Scientist: The target is a zinc-binding Pseudomonas PAAR (Pro-Ala-Ala-Arg) domain protein involved in type VI secretion: MTYVVREGDSTTTGGVVLSASGSHMWEDRRLARMGDPVWCELCAQVGFIAQGNPTFIDELVAVATHGQAVRCGCADGTHHLIASQDQLQADMEATIDIPKDMAEKARKRAKHMTRARRKSHEPLA

The starting binder is a nanobody: EVQLVESGGGLVQAGGSLRLSCVASGIIDDDDQMAWYRQPPGNERDWVATIINDVEIYADSVKGRFTVSRDNAKNTLYLQMNSLEPEDTATYYCWDQDRKIWGQGTLVTVSS

The two are predicted to dock like this:
Amino acid sequence: MTYVVREGDSTTTGGVVLSASGSHMWEDRRLARMGDPVWCELCAQVGFIAQGNPTFIDELVAVATHGQAVRCGCADGTHHLIASQDQLQADMEATIDIPKDMAEKARKRAKHMTRARRKSHEPLA
Amino acid sequence: EVQLVESGGGLVQAGGSLRLSCVASGIIDDDDQMAWYRQPPGNERDWVATIINDVEIYADSVKGRFTVSRDNAKNTLYLQMNSLEPEDTATYYCWDQDRKIWGQGTLVTVSS
């Protein structure tokens, strides 16, 4: 499935997309992109969206789609995104990954980006 | 070498309140993941609450009763515990996820 993931969407570990960095919104929620912070309920850690769909690029960063992986404190393959909408889609199934040797840098950046959810149309600052 | 020191534990009646403090000996960045854990007698250490920047996340068992907060000017993390229950009896620990540092713990006993 290629449905776009947004801020506030759930995950397979009971987690949630904490903040989304997309430049666009769909139905008042920002599009989530590769690298965005995600809470993992299972391991009680802030992780990040480790994959994106390269057929949907938003300001040089791949948008995240349904089923793509989150890296947190859990074993690989445990944590996946769940899209809450079924209208906006990427063109095709495709995946790129944040390299594993960049994971610690990506986690620090994701934590720096984590902020309380804003009302629609408020700029990131 | 940052150190974390908890205080504020004690004996309290069910339905009462306590505020725990965790003082850091060095500067803690706002985007460091700080947390409270608790260890009930004879049990494993359980996650209670996490704060990162202005985001607060709680275990289901404490939602609506506990509040985590931070005072950056004092390098202090707080846990406000309201409507305490005997099941909240535990040693409470402060945790810095980024540095992997525990405090020494402070004992909270809730009597029925």

Where do they meet?

Colleague: The target offers strands carrying W39, A44, Q45 and V46, a helix carrying K111 and H112, and a loop from T114 to A116. The binder covers these with its three CDR loops and framework residue W47, numbered sequentially along the chain. The structures and all effects on binding are a model's predictions, presumably reasonable but not measured. Each trial is compared with the template, the best design up to that point.

Scientist: Gain, loss or no change from I52V in the binder's CDR2?

Colleague: Essentially no predicted change. I52 lies against the target's V46, K111 and T114. Valine, a carbon shorter, keeps K111 and T114, while the binder's Q33 picks up V46, which may compensate. The template keeps isoleucine.

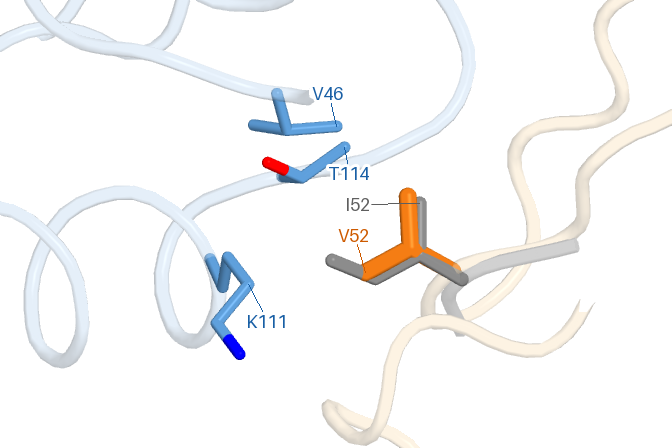
I52V beside the target's V46, K111 and T114, with the old side chain gray, the new one orange and target residues blue. Here and below, any dashes link polar atoms that lie close in one sampled model; the text counts only contacts that most of the models share.

Scientist: Does D31E+N53D hurt or help?

Colleague: It hurts predicted binding badly. In the template, D31 of CDR1 hydrogen-bonds to the target's H112, and N53 of CDR2 to R115 and the backbone of K111 and T114. The variant has no reliable placement, and this trial alone cannot apportion the blame.

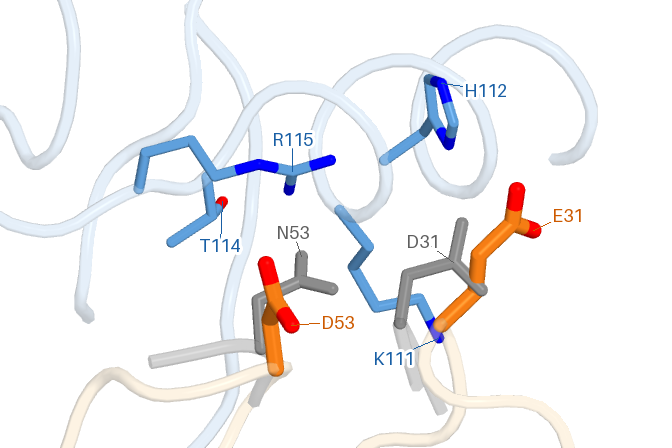
D31E+N53D laid onto the template's pose, with the target's K111, H112, T114 and R115.

Scientist: If I57T were made in CDR2, would binding suffer?

Colleague: Yes, predicted binding would suffer greatly. I57 rests on the target's W39, and with threonine the model cannot settle on a complex. A smaller, more polar side chain probably covers that aromatic surface poorly.

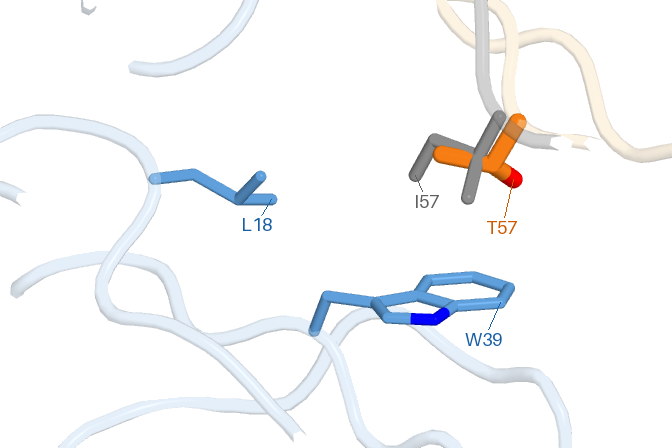
I57T with the target's L18 and W39.

Scientist: Does N53D by itself make this a weaker binder?

Colleague: Yes, much weaker in the prediction, again without a dependable pose. An acid might look attractive near the target's K111 and R115, but asparagine can donate hydrogen bonds to backbone carbonyls and aspartate cannot. That likely matters more than charge. This mutation is enough to account for the earlier pair's loss, leaving D31E's effect unknown.

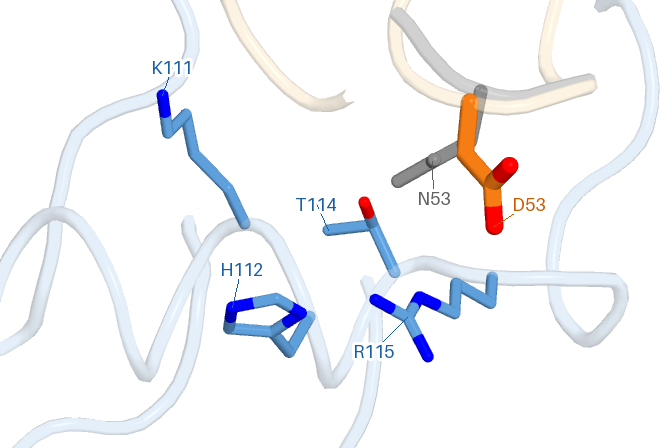
N53D with the target's K111, H112, T114 and R115.

Scientist: Verdict on Q97Y, in CDR3?

Colleague: Predicted to be detrimental. Q97 lies against the target's Q45. Tyrosine keeps that contact, adds packing on A44 and hydrogen-bonds to its backbone. Meanwhile the binder's Q33 loses its own bond to A44 and gains contact with V46. The ring may crowd this strand, but the contacts don't clearly explain the loss.

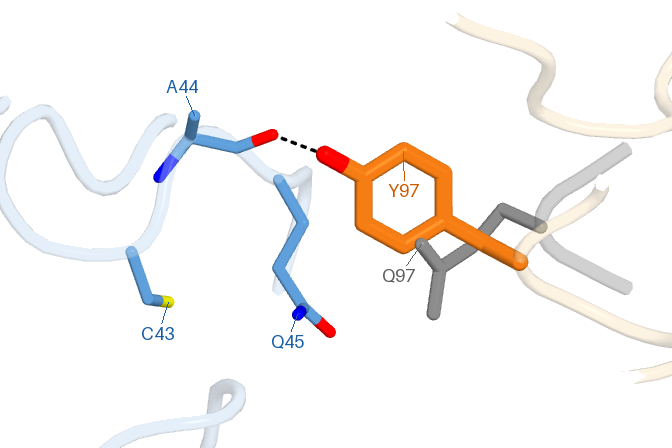
Q97Y with the target's C43, A44 and Q45.

Scientist: How does predicted affinity change with D31T?

Colleague: It falls. Threonine still touches the target's H112 but lacks aspartate's hydrogen bond to it. It also removes a negative charge beside a basic stretch of the target, and either change could contribute.

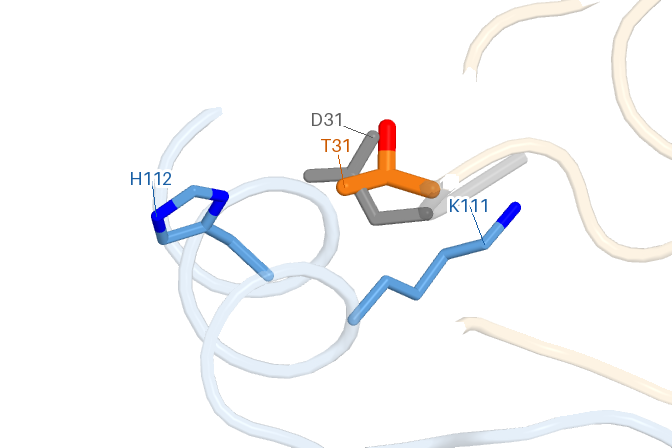
D31T with the target's K111 and H112.

Scientist: Gain, loss or no change from Q33T, in CDR1?

Colleague: A large predicted loss. Q33 hydrogen-bonds to the target's backbone at A44 and V46, whereas the threonine variant finds no convincing pose. Threonine is polar too, but presumably too short to reach the strand.

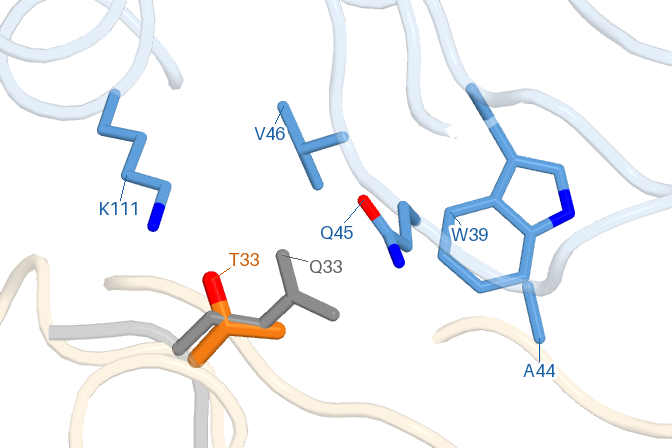
Q33T with the target's W39, A44, Q45, V46 and K111.

Scientist: Say whether D31R+I52V hurts or helps.

Colleague: It is predicted to hurt a great deal. Arginine touches the target's H112 without the hydrogen bond, and valine again gives up V46. The binder's N53 loses R115 and trades its backbone bond from K111 to H112. Since I52V alone is neutral, suspicion falls on arginine, whose positive charge would suit this basic patch poorly.

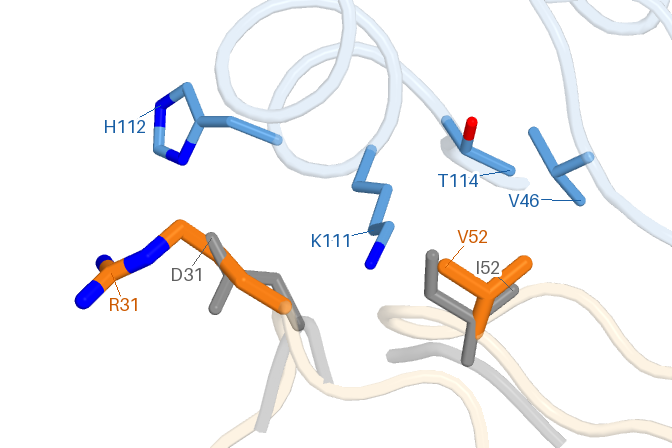
D31R+I52V with the target's V46, K111, H112 and T114.

Scientist: If I57W were made, would binding suffer?

Colleague: No, predicted binding would actually improve. Where isoleucine meets only the target's W39, tryptophan spans L18, W39, V46 and T114. The broader nonpolar contact seems to outweigh the loss of the bond from the binder's Q33 to the A44 backbone. I57W goes into the template.

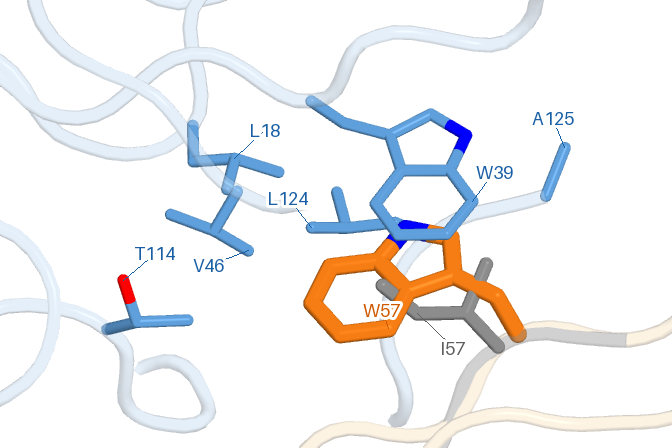
I57W with the target's L18, W39, V46, T114, L124 and A125.

Scientist: Does D54M, in CDR2, weaken the binder?

Colleague: Yes, it is expected to be far weaker. D54 sits against the target's A116 and hydrogen-bonds to its backbone, while methionine makes no lasting contact. The binder's I52 also loses T114, and N53 loses its bonds to T114 and R115. This suggests aspartate anchors the whole CDR2 tip.

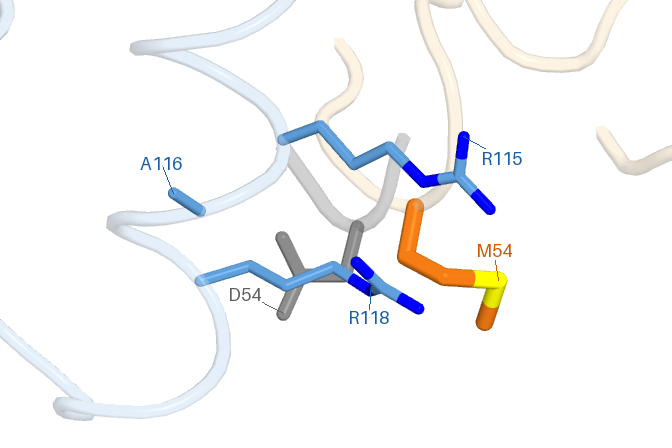
D54M with the target's R115, A116 and R118.

Scientist: Your verdict on D31Y?

Colleague: Detrimental, the model predicts. In this template, D31 has a salt bridge to the target's R115 as well as its H112 hydrogen bond. Tyrosine lies against K111 and H112 but makes neither bond, and the binder's N53 lets go of R115. The binder's T50 gains a bond to the A44 backbone, apparently too little to compensate.

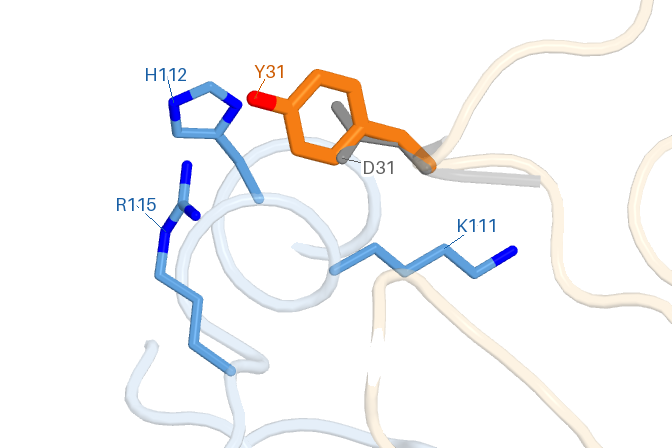
D31Y with the target's K111, H112 and R115.

Scientist: Describe the change in predicted affinity from D54L.

Colleague: It falls sharply. Leucine touches the target's R118 instead of bonding to A116. The binder's I52 and N53 lose their hold on T114, and V55 slips off R115. As with methionine, a nonpolar side chain cannot accept that backbone hydrogen bond, and the neighbors seem to loosen as a result.

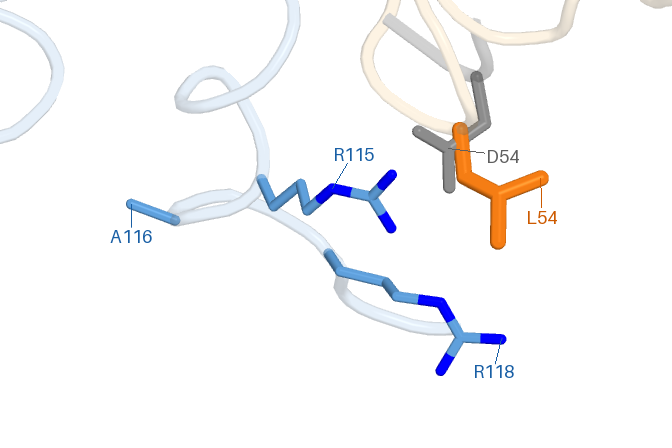
D54L with the target's R115, A116 and R118.

Scientist: Is D31S a gain, a loss or no change?

Colleague: A predicted loss. Serine stays against the target's H112 but forfeits the hydrogen bond and the R115 salt bridge, although the binder's Q33 gains contact with K111. With small and large uncharged replacements both falling short, the carboxylate looks more important than size here.

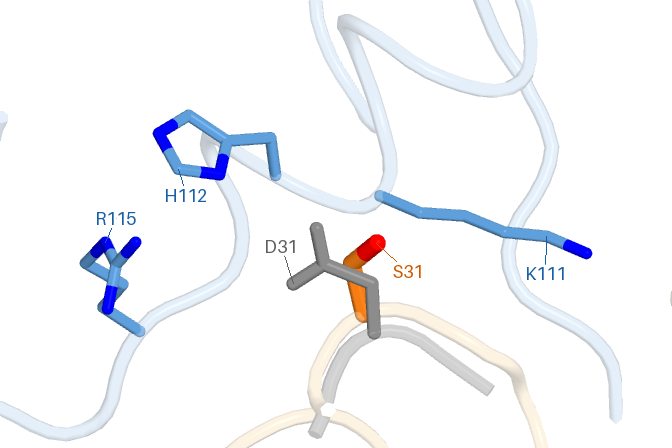
D31S with the target's K111, H112 and R115.

Scientist: Does I52Q+W57Y hurt or help?

Colleague: It hurts severely in the prediction. The template's I52 leans on the target's K111 and T114, and W57 covers the patch around W39, but the variant cannot be placed with confidence. Both mutations bring polar groups to largely nonpolar contacts. That may be costly, though neither can be singled out.

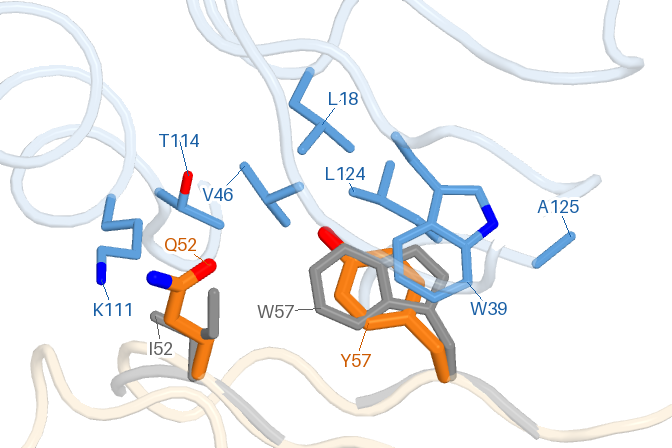
I52Q+W57Y laid onto the template's pose, with the target's L18, W39, V46, K111, T114, L124 and A125.

Scientist: Would binding suffer with I52P?

Colleague: Yes, predicted binding would suffer heavily. No trustworthy pose remains to replace isoleucine's packing on the target's K111 and T114. Proline is nonpolar, but it restricts the backbone and lacks an amide hydrogen, so it may distort the loop that presents the binder's N53 and D54.

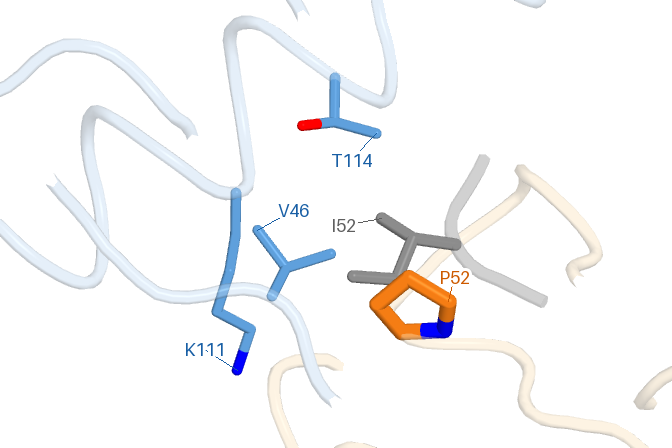
I52P with the target's V46, K111 and T114.

Scientist: Does I52V+Q97N make this a weaker binder?

Colleague: No, a stronger one, as predicted. Valine retains the target's K111 and T114. Q97 hydrogen-bonds to Q45 in this template, whereas the shorter asparagine only grazes Q45 and R107. The binder's T50 gains a bond to the A44 backbone, but otherwise the contacts explain little. I52V is neutral in the starting design, yet neither mutation is isolated alongside W57, so the pair shares the credit. Both enter the template.

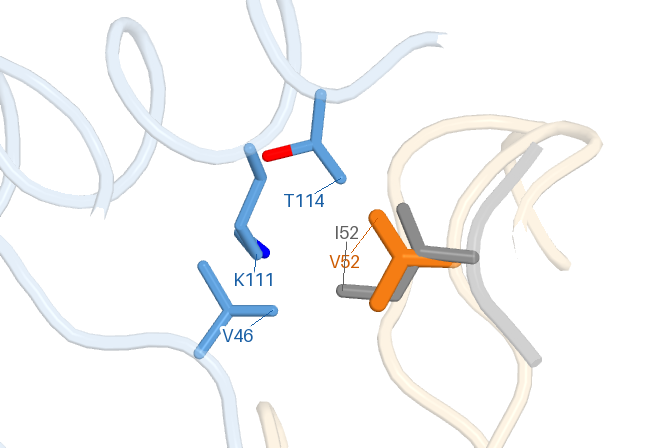
I52V with the target's V46, K111 and T114.

Scientist: Verdict on D98I, in CDR3?

Colleague: Strongly detrimental to predicted binding. D98 forms salt bridges with R107 and K111 on the target's helix, and with isoleucine the binder's placement becomes uncertain. A hydrocarbon side chain offers those charges no partner, which probably explains it.

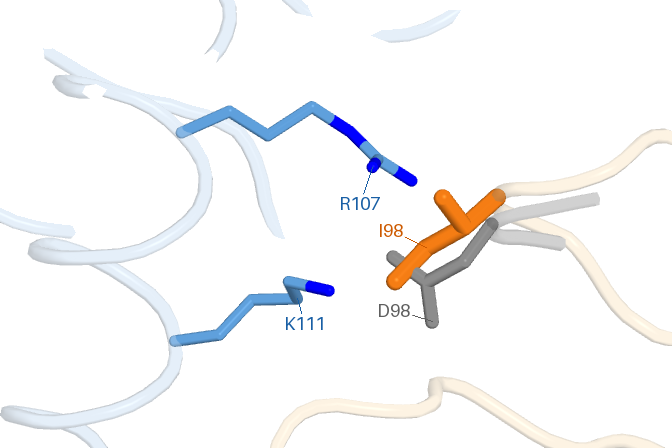
D98I laid onto the template's pose, with the target's R107 and K111.

Scientist: What happens to predicted affinity with T50Y, in CDR2?

Colleague: It drops steeply. T50 tucks against the target's W39 and hydrogen-bonds to the A44 backbone, while tyrosine yields no credible complex. The space probably fits a small hydroxyl-bearing residue and leaves no room for a ring.

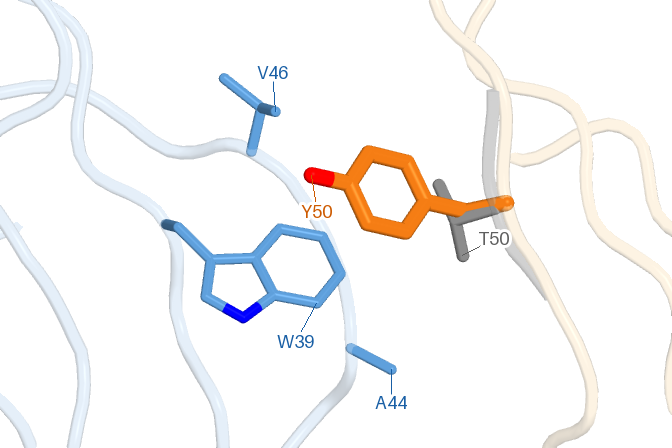
T50Y laid onto the template's pose, with the target's W39, A44 and V46.

Scientist: Gain, loss or no change from W57F?

Colleague: A predicted gain. Phenylalanine keeps the target's L18, W39 and V46 but gives up T114. The binder's V52 now reaches V46 and D31 forms a salt bridge with K111, while Q33 loses contact with Q45. The smaller ring may cover the nonpolar patch while letting its neighbors settle better. W57F joins the template.

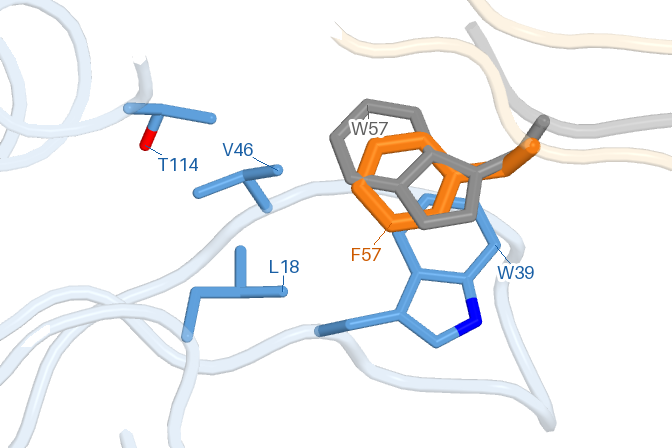
W57F with the target's L18, W39, V46 and T114.

Scientist: Which design comes out best overall?

Colleague: That one, which carries I52V+I57F+Q97N relative to the start. It is predicted to bind far better, with a confidently modelled interface.

Its sequence is: EVQLVESGGGLVQAGGSLRLSCVASGIIDDDDQMAWYRQPPGNERDWVATIVNDVEFYADSVKGRFTVSRDNAKNTLYLQMNSLEPEDTATYYCWDNDRKIWGQGTLVTVSS

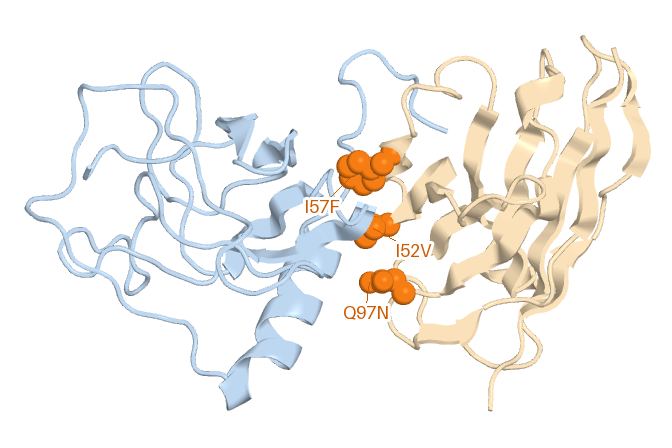
The whole final complex, with the target pale blue, the binder pale orange and side chains that differ from the start as orange spheres.

Scientist: So what does this target want from a binder?

Colleague: The predictions favor a nonpolar center surrounded by well-placed polar groups. The target's L18, W39 and V46 suit an aromatic ring at binder position 57, with phenylalanine ahead of tryptophan. Beside it, the binder's W47 and small T50 meet W39 and A44, and position 52 takes valine or isoleucine against K111 and T114.

The target's backbone calls for hydrogen-bonding partners: the long amide of Q33 at V46, the amide of N53 at K111 and T114, and the carboxylate of D54 at A116. Its helix favors aspartate at binder position 31, facing K111 and H112, and at 98, facing R107 and K111. At 97, asparagine does well together with V52 and bonds to the target's Q45 in the final model.

The predictions argue against rings at binder positions 50 and 97, proline at 52, threonine at 33 or 57, nonpolar residues at 54 or 98, and losing the acid at 31. Nor does every site near the target's basic residues want an acid: at 53, the hydrogen-bond-donating asparagine is strongly favored.